Side-chain swaps in a nanobody against a Methanospirillum DUF86 protein

This site asks a binder to handle both signs of charge at once. On the DUF86 domain-containing protein from Methanospirillum, a largely helical surface mixes lysines and arginines with acidic side chains and a few leucines and a valine. A partner has to cover the nonpolar parts without stranding the charges beside them. All structures here are computed, and each verdict rests on a predicted assessment of the interface, not on a measured affinity.

Target sequence: MKDDRVFIRHILDEVAFIIKEGKGLNYEDLVSNETLKRAVIRSLEIIGEATKNLSEDFRKKHPDIEWRELAGLRDKLIHHYFGINWKRVWDVIKNLIPEIEDKLRKISEE

Starting nanobody (VHH): EVQLVESGGGLVQAGGSLRLSCVASGIDVSKSWLAWYRQPPGNERDWVATIDGDFILYADSVKGRFTVSRDNAKNTLYLQMNSLEPEDTATYYCWDVDNEIWGQGTLVTVSS

Modelled complex:
Amino acid sequence: MKDDRVFIRHILDEVAFIIKEGKGLNYEDLVSNETLKRAVIRSLEIIGEATKNLSEDFRKKHPDIEWRELAGLRDKLIHHYFGINWKRVWDVIKNLIPEIEDKLRKISEE
Amino acid sequence: EVQLVESGGGLVQAGGSLRLSCVASGIDVSKSWLAWYRQPPGNERDWVATIDGDFILYADSVKGRFTVSRDNAKNTLYLQMNSLEPEDTATYYCWDVDNEIWGQGTLVTVSS
């Protein structure tokens, strides 16, 4: 439980980064920018790992966030043999990530 | 060739329910990253939900009211819409993320 707040801060930092970098971005802007591509993937990995480290009790207290899906992001987006599916990454960064930012900020302020 | 065909739209009163269908051909719904979007009259398409297997994500505006499911035998994606509000009025589209294919849409009108 004490460590849960640290992991929430890590998740929120990465969520905020993705939202900031995604403002005004179209798909072609993402896939043509090698630095941004690597940064986004690293951010999604950090989100997933930090989510896995949250306590079960903490996750149950906040059922409005899709914790299981967040924890599994890397495995859904990065195929061991085929690499990264950038269309799926795009769907996640444009749709999922913005939906959870406000919820994470409220949690971090509790 | 990938094709998505939505159906099940119609007129319903606020508080009512509808189930939309998206019948797919050329892909296997059980192995596909699919989404529902909606376009309110005179507005841009808004994301509603994404599904890949048991990995399901909802926009906050529909969470708790809408449910995505699949019938793999019929190769069909469903959107169960409950507690409908006039703000849910839109044309609803099925979207295949990997192939970038839209269906033609089905209109849902929610009256007060």

Residues are numbered sequentially along each chain, not by an antibody scheme. Every swap is in the nanobody, and each mutant is built on and compared with the template, the best design up to that point.

In the starting model, the nanobody's W33 in CDR1 lies against target K76, L77, R88 and V92. CDR2 meets the target's stretch from E66 to K76, CDR3 meets its N85 to D91, and framework residues reach its N95, E99 and K103, among others.

Mutant 1. D98Q replaces a CDR3 aspartate that forms a salt bridge with target R88, a hydrogen bond with N85 and a backbone hydrogen bond with K87. Owing to this swap, the predicted complex weakens sharply. No reliable binding arrangement emerges. Glutamine can hydrogen bond but has no charge, so losing the ion pair with R88 is a likely cause.

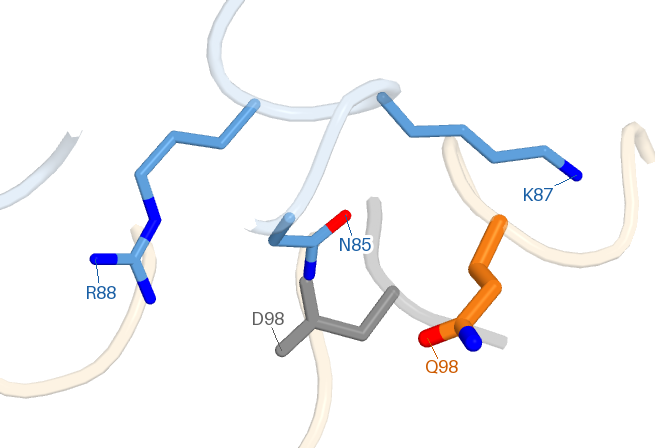
D98Q near target N85, K87 and R88, with the old side chain in gray, the new one in orange and target residues in blue. Throughout, dashed lines are the polar contacts of just the one model drawn; the description keeps to bonds found in a majority of the models.

Mutant 2. D98T changes the same aspartate, the partner of target N85, K87 and R88. Of the two, the template and this mutant, the better predicted binder is the template, by far. The model again cannot place the nanobody with confidence. Two neutral side chains of different lengths give the same result, which points to the missing charge.

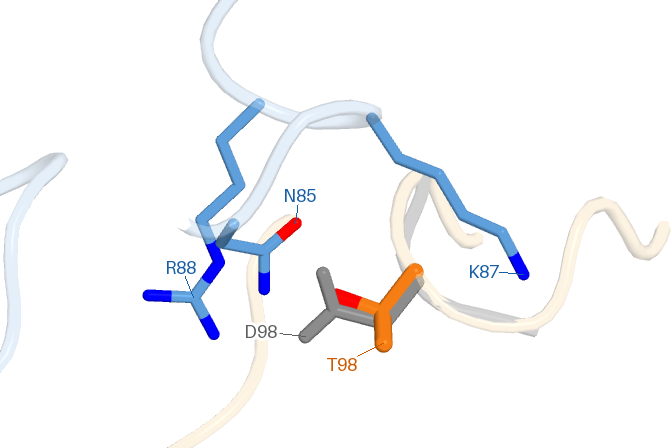
D98T laid onto the template's pose, with target N85, K87 and R88.

Mutant 3. F55L and A59D both fall in CDR2, where F55 rests on target E69, L73 and K76 and A59 only grazes target E99. Where these swaps are made, predicted affinity drops steeply. There is no dependable pose to inspect. Leucine offers less surface than a ring, and the new aspartate may be repelled by E99, but this mutant cannot separate those effects.

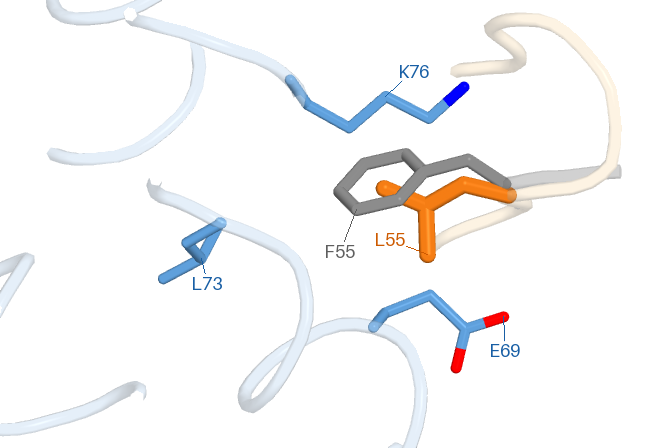
F55L superimposed on the template's pose, with target E69, L73 and K76.

Mutant 4. D52Q and L57I alter two CDR2 contacts: the salt bridge from D52 to target K76, and the packing of L57 against target E66, E69 and L96. The double mutant's binding is predicted to be stronger than the template's. Q52 hydrogen bonds to K76 and I57 keeps the same three neighbors, while the nanobody's D54 loses its salt bridge to target R68. A neutral partner evidently suffices for K76, but the contacts do not explain the gain, and neither swap can be credited alone. Both enter the template.

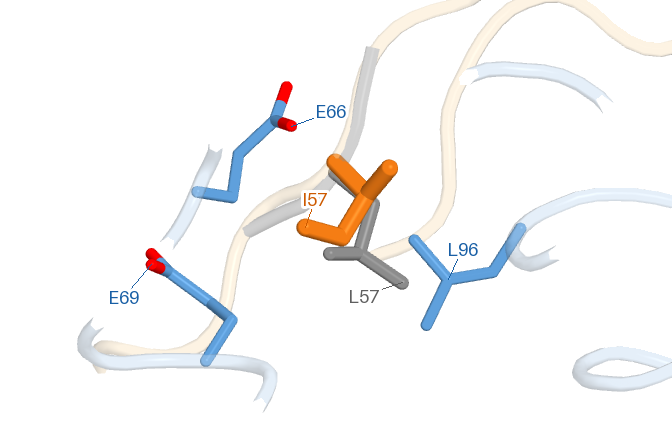
L57I beside target E66, E69 and L96.

Mutant 5. T50S trims a CDR2 threonine that hydrogen bonds to target D91, and D98E lengthens the acid paired with target N85 and R88. Checked in silico, the pair looks like an upgrade. S50 keeps its hydrogen bond, and E98 keeps both polar contacts while also packing against N85 and R88. Elsewhere in the nanobody, W33 gains packing on target D91 and Q52 on R88, which V97 no longer touches. Glutamate plausibly helps by adding surface while retaining charge, though serine may contribute too. Both swaps are carried forward.

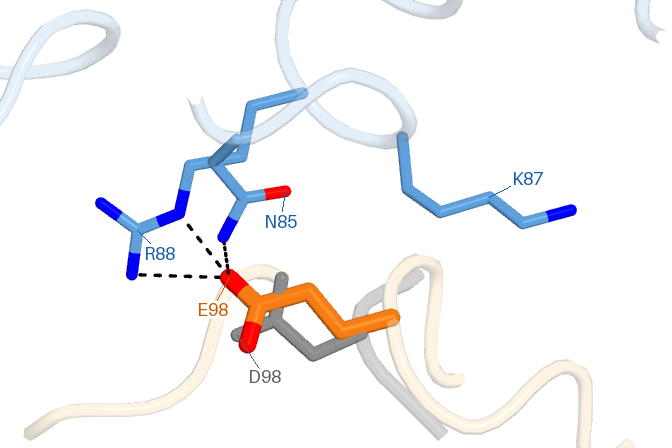
D98E with target N85, K87 and R88.

Mutant 6. E100D shortens a CDR3 glutamate that, in the current template, lies along target K87 and forms a salt bridge with it. Owing to this swap, the modelled complex becomes much weaker. No convincing pose is found. Since the charge is unchanged, reach probably matters: aspartate may be too short to both pack against the lysine and meet its amino group.

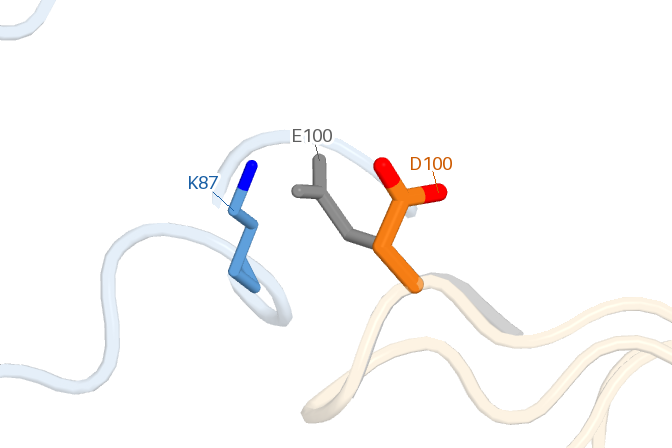
E100D overlaid on the template's pose, next to target K87.

Mutant 7. F55G removes the ring that covers target E69, L73 and K76, and I57T puts a hydroxyl into a side chain that sits against target E69 and L96. Between template and mutant, the prediction strongly favors the template. The mutant's placement is uncertain. Both swaps strip nonpolar surface from CDR2, and glycine may also loosen the loop, so either could be responsible.

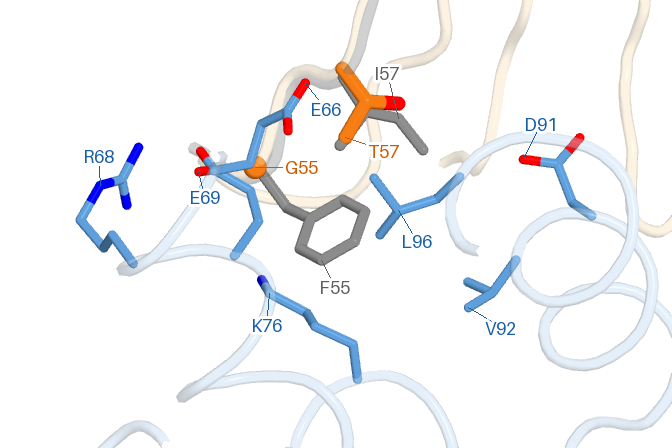
I57T and F55G laid onto the template's pose, among target E66, R68, E69, K76, D91, V92 and L96.

Mutant 8. S50K replaces the serine bonded to target D91, and E98T replaces the glutamate that engages target N85 and R88. With these swaps in place, expected affinity falls a long way. The model settles on no trustworthy arrangement. Threonine at 98 already fared badly alone, so the lost charge may be explanation enough. Lysine could in principle pair with D91, but may be too long for the space.

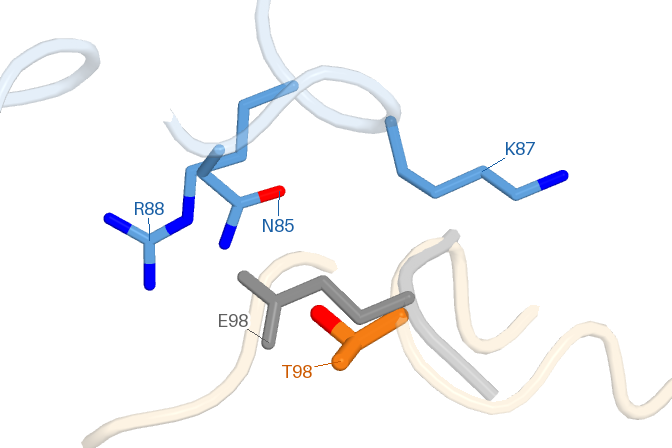
E98T superimposed on the template's pose, with target N85, K87 and R88.

Mutant 9. F55W enlarges the ring on target E69, L73 and K76, while E100R reverses the charge paired with target K87. This mutant's computed binding is far weaker than the template's. Its contacts cannot be read with confidence. Arginine facing a lysine is the more obvious suspect, although the effect of tryptophan is not isolated here.

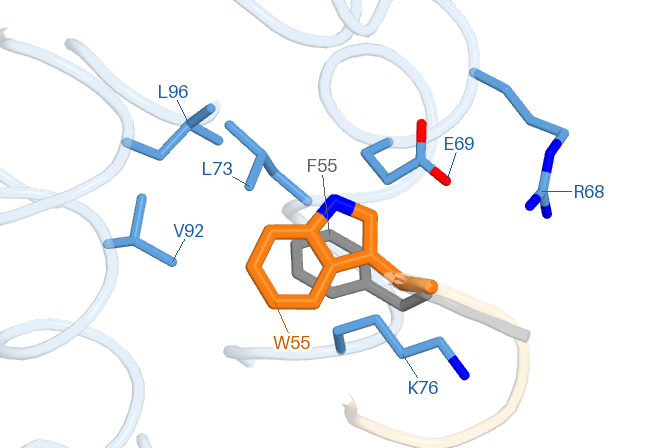
F55W overlaid on the template's pose, with target R68, E69, L73, K76, V92 and L96.

Mutant 10. W33Y changes the CDR1 tryptophan that packs against target L77, R88, D91 and V92 and hydrogen bonds to D91; S50T restores the original threonine at another hydrogen bond to D91. On computation, this looks like a major downgrade. No well-defined pose results. Earlier templates accommodated T50, so suspicion falls on tyrosine, which is smaller than tryptophan and holds its hydrogen-bond donor in a different place.

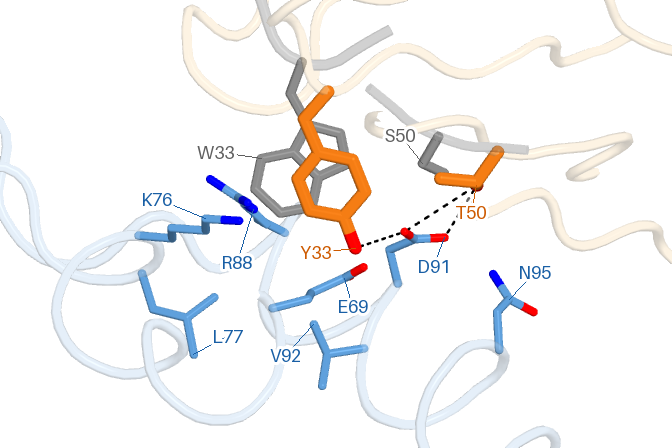
W33Y and S50T with target E69, K76, L77, R88, D91, V92 and N95.

Mutant 11. Y58R replaces a CDR2 tyrosine that makes only glancing contact with target E66. Owing to this swap, the predicted complex strengthens. The arginine also just brushes E66, so direct contacts do not account for the gain. Longer-range attraction to this acidic part of the target is one possibility. R58 joins the template.

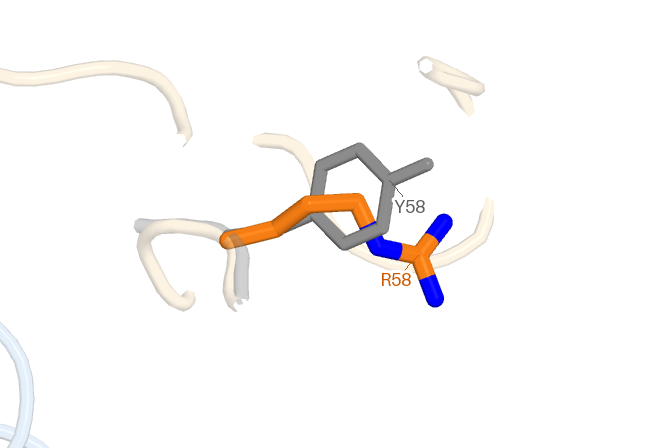
Y58R, with no target residue close enough to be drawn.

Mutant 12. S50E puts an acid in place of the serine bonded to target D91, and I56Q changes a CDR2 residue whose backbone hydrogen bonds to target E69. Of the two designs, the template is expected to bind much better. The mutant has no credible docked arrangement. A glutamate beside D91 would set like charges together, a likely cost, though a contribution from Q56 cannot be excluded.

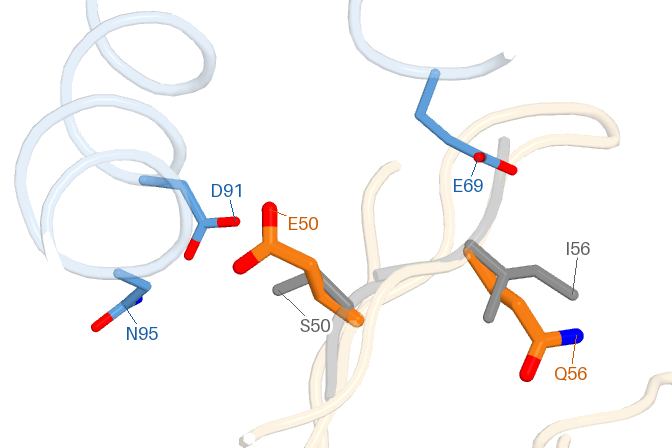
S50E and I56Q laid onto the template's pose, with target E69, D91 and N95.

Mutant 13. I56V takes one carbon from the residue whose backbone bonds to target E69. Where this swap is made, predicted affinity is essentially preserved. The bond persists, as suits a contact made by the main chain, although the nanobody's E98 no longer packs on target N85. The template keeps I56.

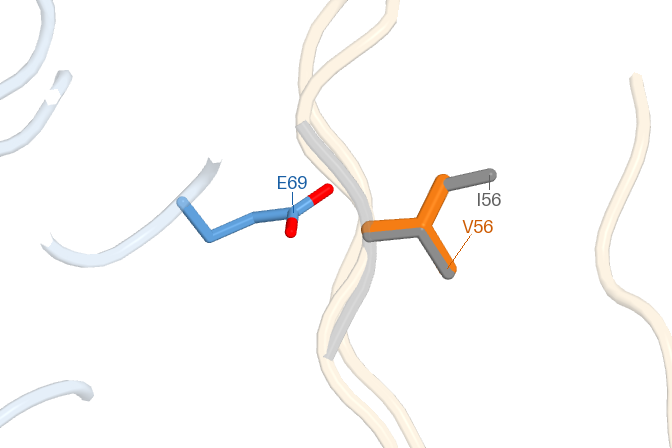
I56V next to target E69.

Mutant 14. D28L changes a CDR1 residue with no consistent target contact, and F55W enlarges the ring lying on target E69, L73 and K76. Binding is modelled as on par with the template's. L28 likewise makes no lasting contact. W55 packs against target E69, K76 and L96, giving up L73, and hydrogen bonds to the backbone of E69. A larger aromatic thus seems acceptable, which further implicates E100R in mutant 9. Neither swap is kept.

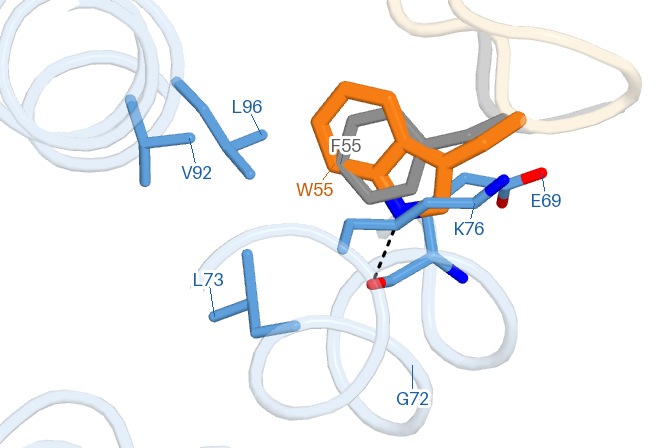
F55W with target E69, G72, L73, K76, V92 and L96.

Mutant 15. R58E reverses the charge at the edge of target E66, and E100D shortens the acid that packs and pairs with target K87. In silico, the combination looks like a severe downgrade. D100 scarcely reaches K87 and forms no salt bridge, supporting the earlier inference about length. E58 skims target E66 and E99, both of like charge. The nanobody's W47 also loses its packing on target E99, and its V97 that on target D91. E100D was costly alone, so the share of R58E is unclear.

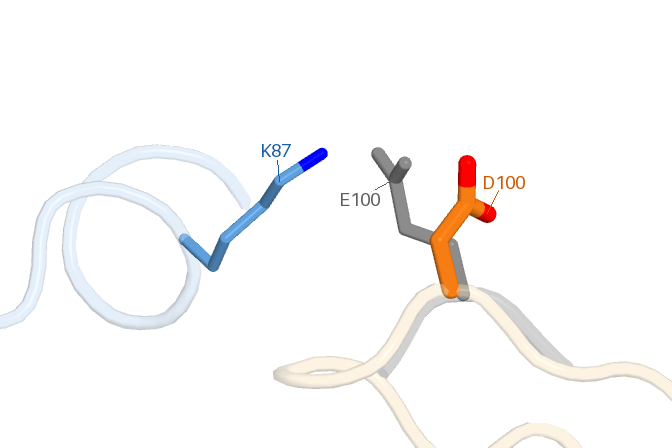
E100D beside target K87.

Mutant 16. D54R replaces a CDR2 aspartate that, in this template, has both a salt bridge and a backbone hydrogen bond to target R68; E100T replaces the glutamate paired with target K87. Owing to these swaps, the computed complex weakens greatly. R54 keeps the backbone bond and T100 still packs on K87, but both salt bridges are gone, as is the packing of the nanobody's D60 on target E99. The lost ion pairs, together with an arginine facing R68, probably explain the drop.

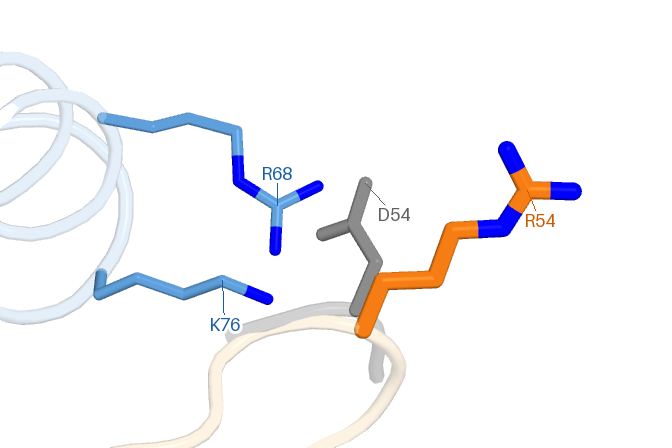
D54R with target R68 and K76.

Mutant 17. F55L, this time alone, replaces the ring against target E69, L73 and K76. Of the template and this mutant, the template is by far the better predicted binder. Leucine still touches E69 and K76 but misses L73. The nanobody's R58 takes over the salt bridge to target E66 from its K63, and its D60 moves away from target E99. Tryptophan also gave up L73 without a net penalty, so the likelier requirement is a broad aromatic face rather than that single contact.

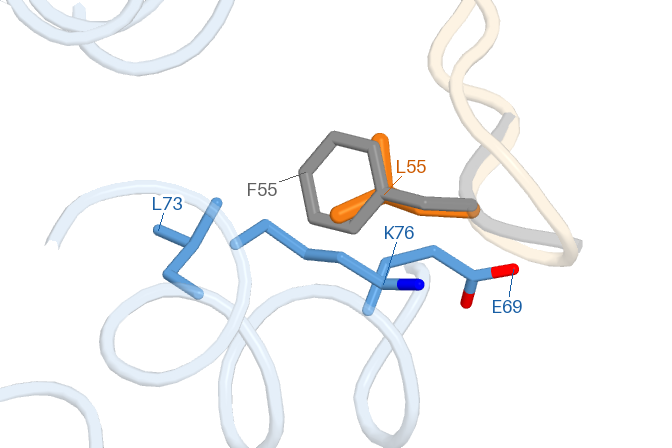
F55L with target E69, L73 and K76.

The best design overall is mutant 11, which carries T50S, D52Q, L57I, Y58R and D98E. It is predicted to bind far better than the starting nanobody, and its interface is modelled with confidence.

Final sequence: EVQLVESGGGLVQAGGSLRLSCVASGIDVSKSWLAWYRQPPGNERDWVASIQGDFIIRADSVKGRFTVSRDNAKNTLYLQMNSLEPEDTATYYCWDVENEIWGQGTLVTVSS

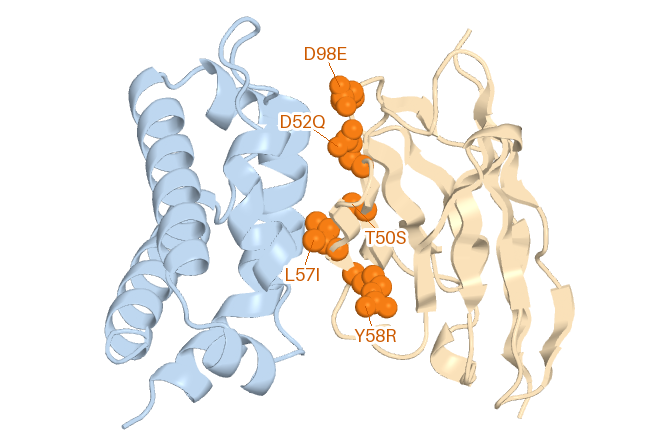
The whole final complex, with the target in pale blue, the nanobody in pale orange and side chains that differ from the start as orange spheres.

For this target, the predictions favor aromatic packing flanked by well-placed acids. The clearest preferences are in CDR3: an acid at nanobody position 98 for target R88, with glutamate in the best design, and the full length of glutamate at 100 for target K87. Position 55 favors phenylalanine, and appears to accept tryptophan, over target E69 and K76.

Other preferences rest on paired swaps and are less certain. They are tryptophan at 33 over target L77, R88 and V92, a small hydroxyl residue at 50 for target D91, aspartate at 54 for target R68, and a nonpolar residue at 57 against target L96. Neutral glutamine at 52 serves target K76. At the margin, arginine at 58 is favored over tyrosine, and 56 accepts isoleucine or valine. The framework contacts from Y37, W47, D60 and K63 persist in the best model but are untested.

The predictions argue against neutralizing 98, shortening 100 or removing the ring at 55. More tentatively, they discourage long charged side chains at 50 and any swap that sets like charges against target R68, K87 or D91.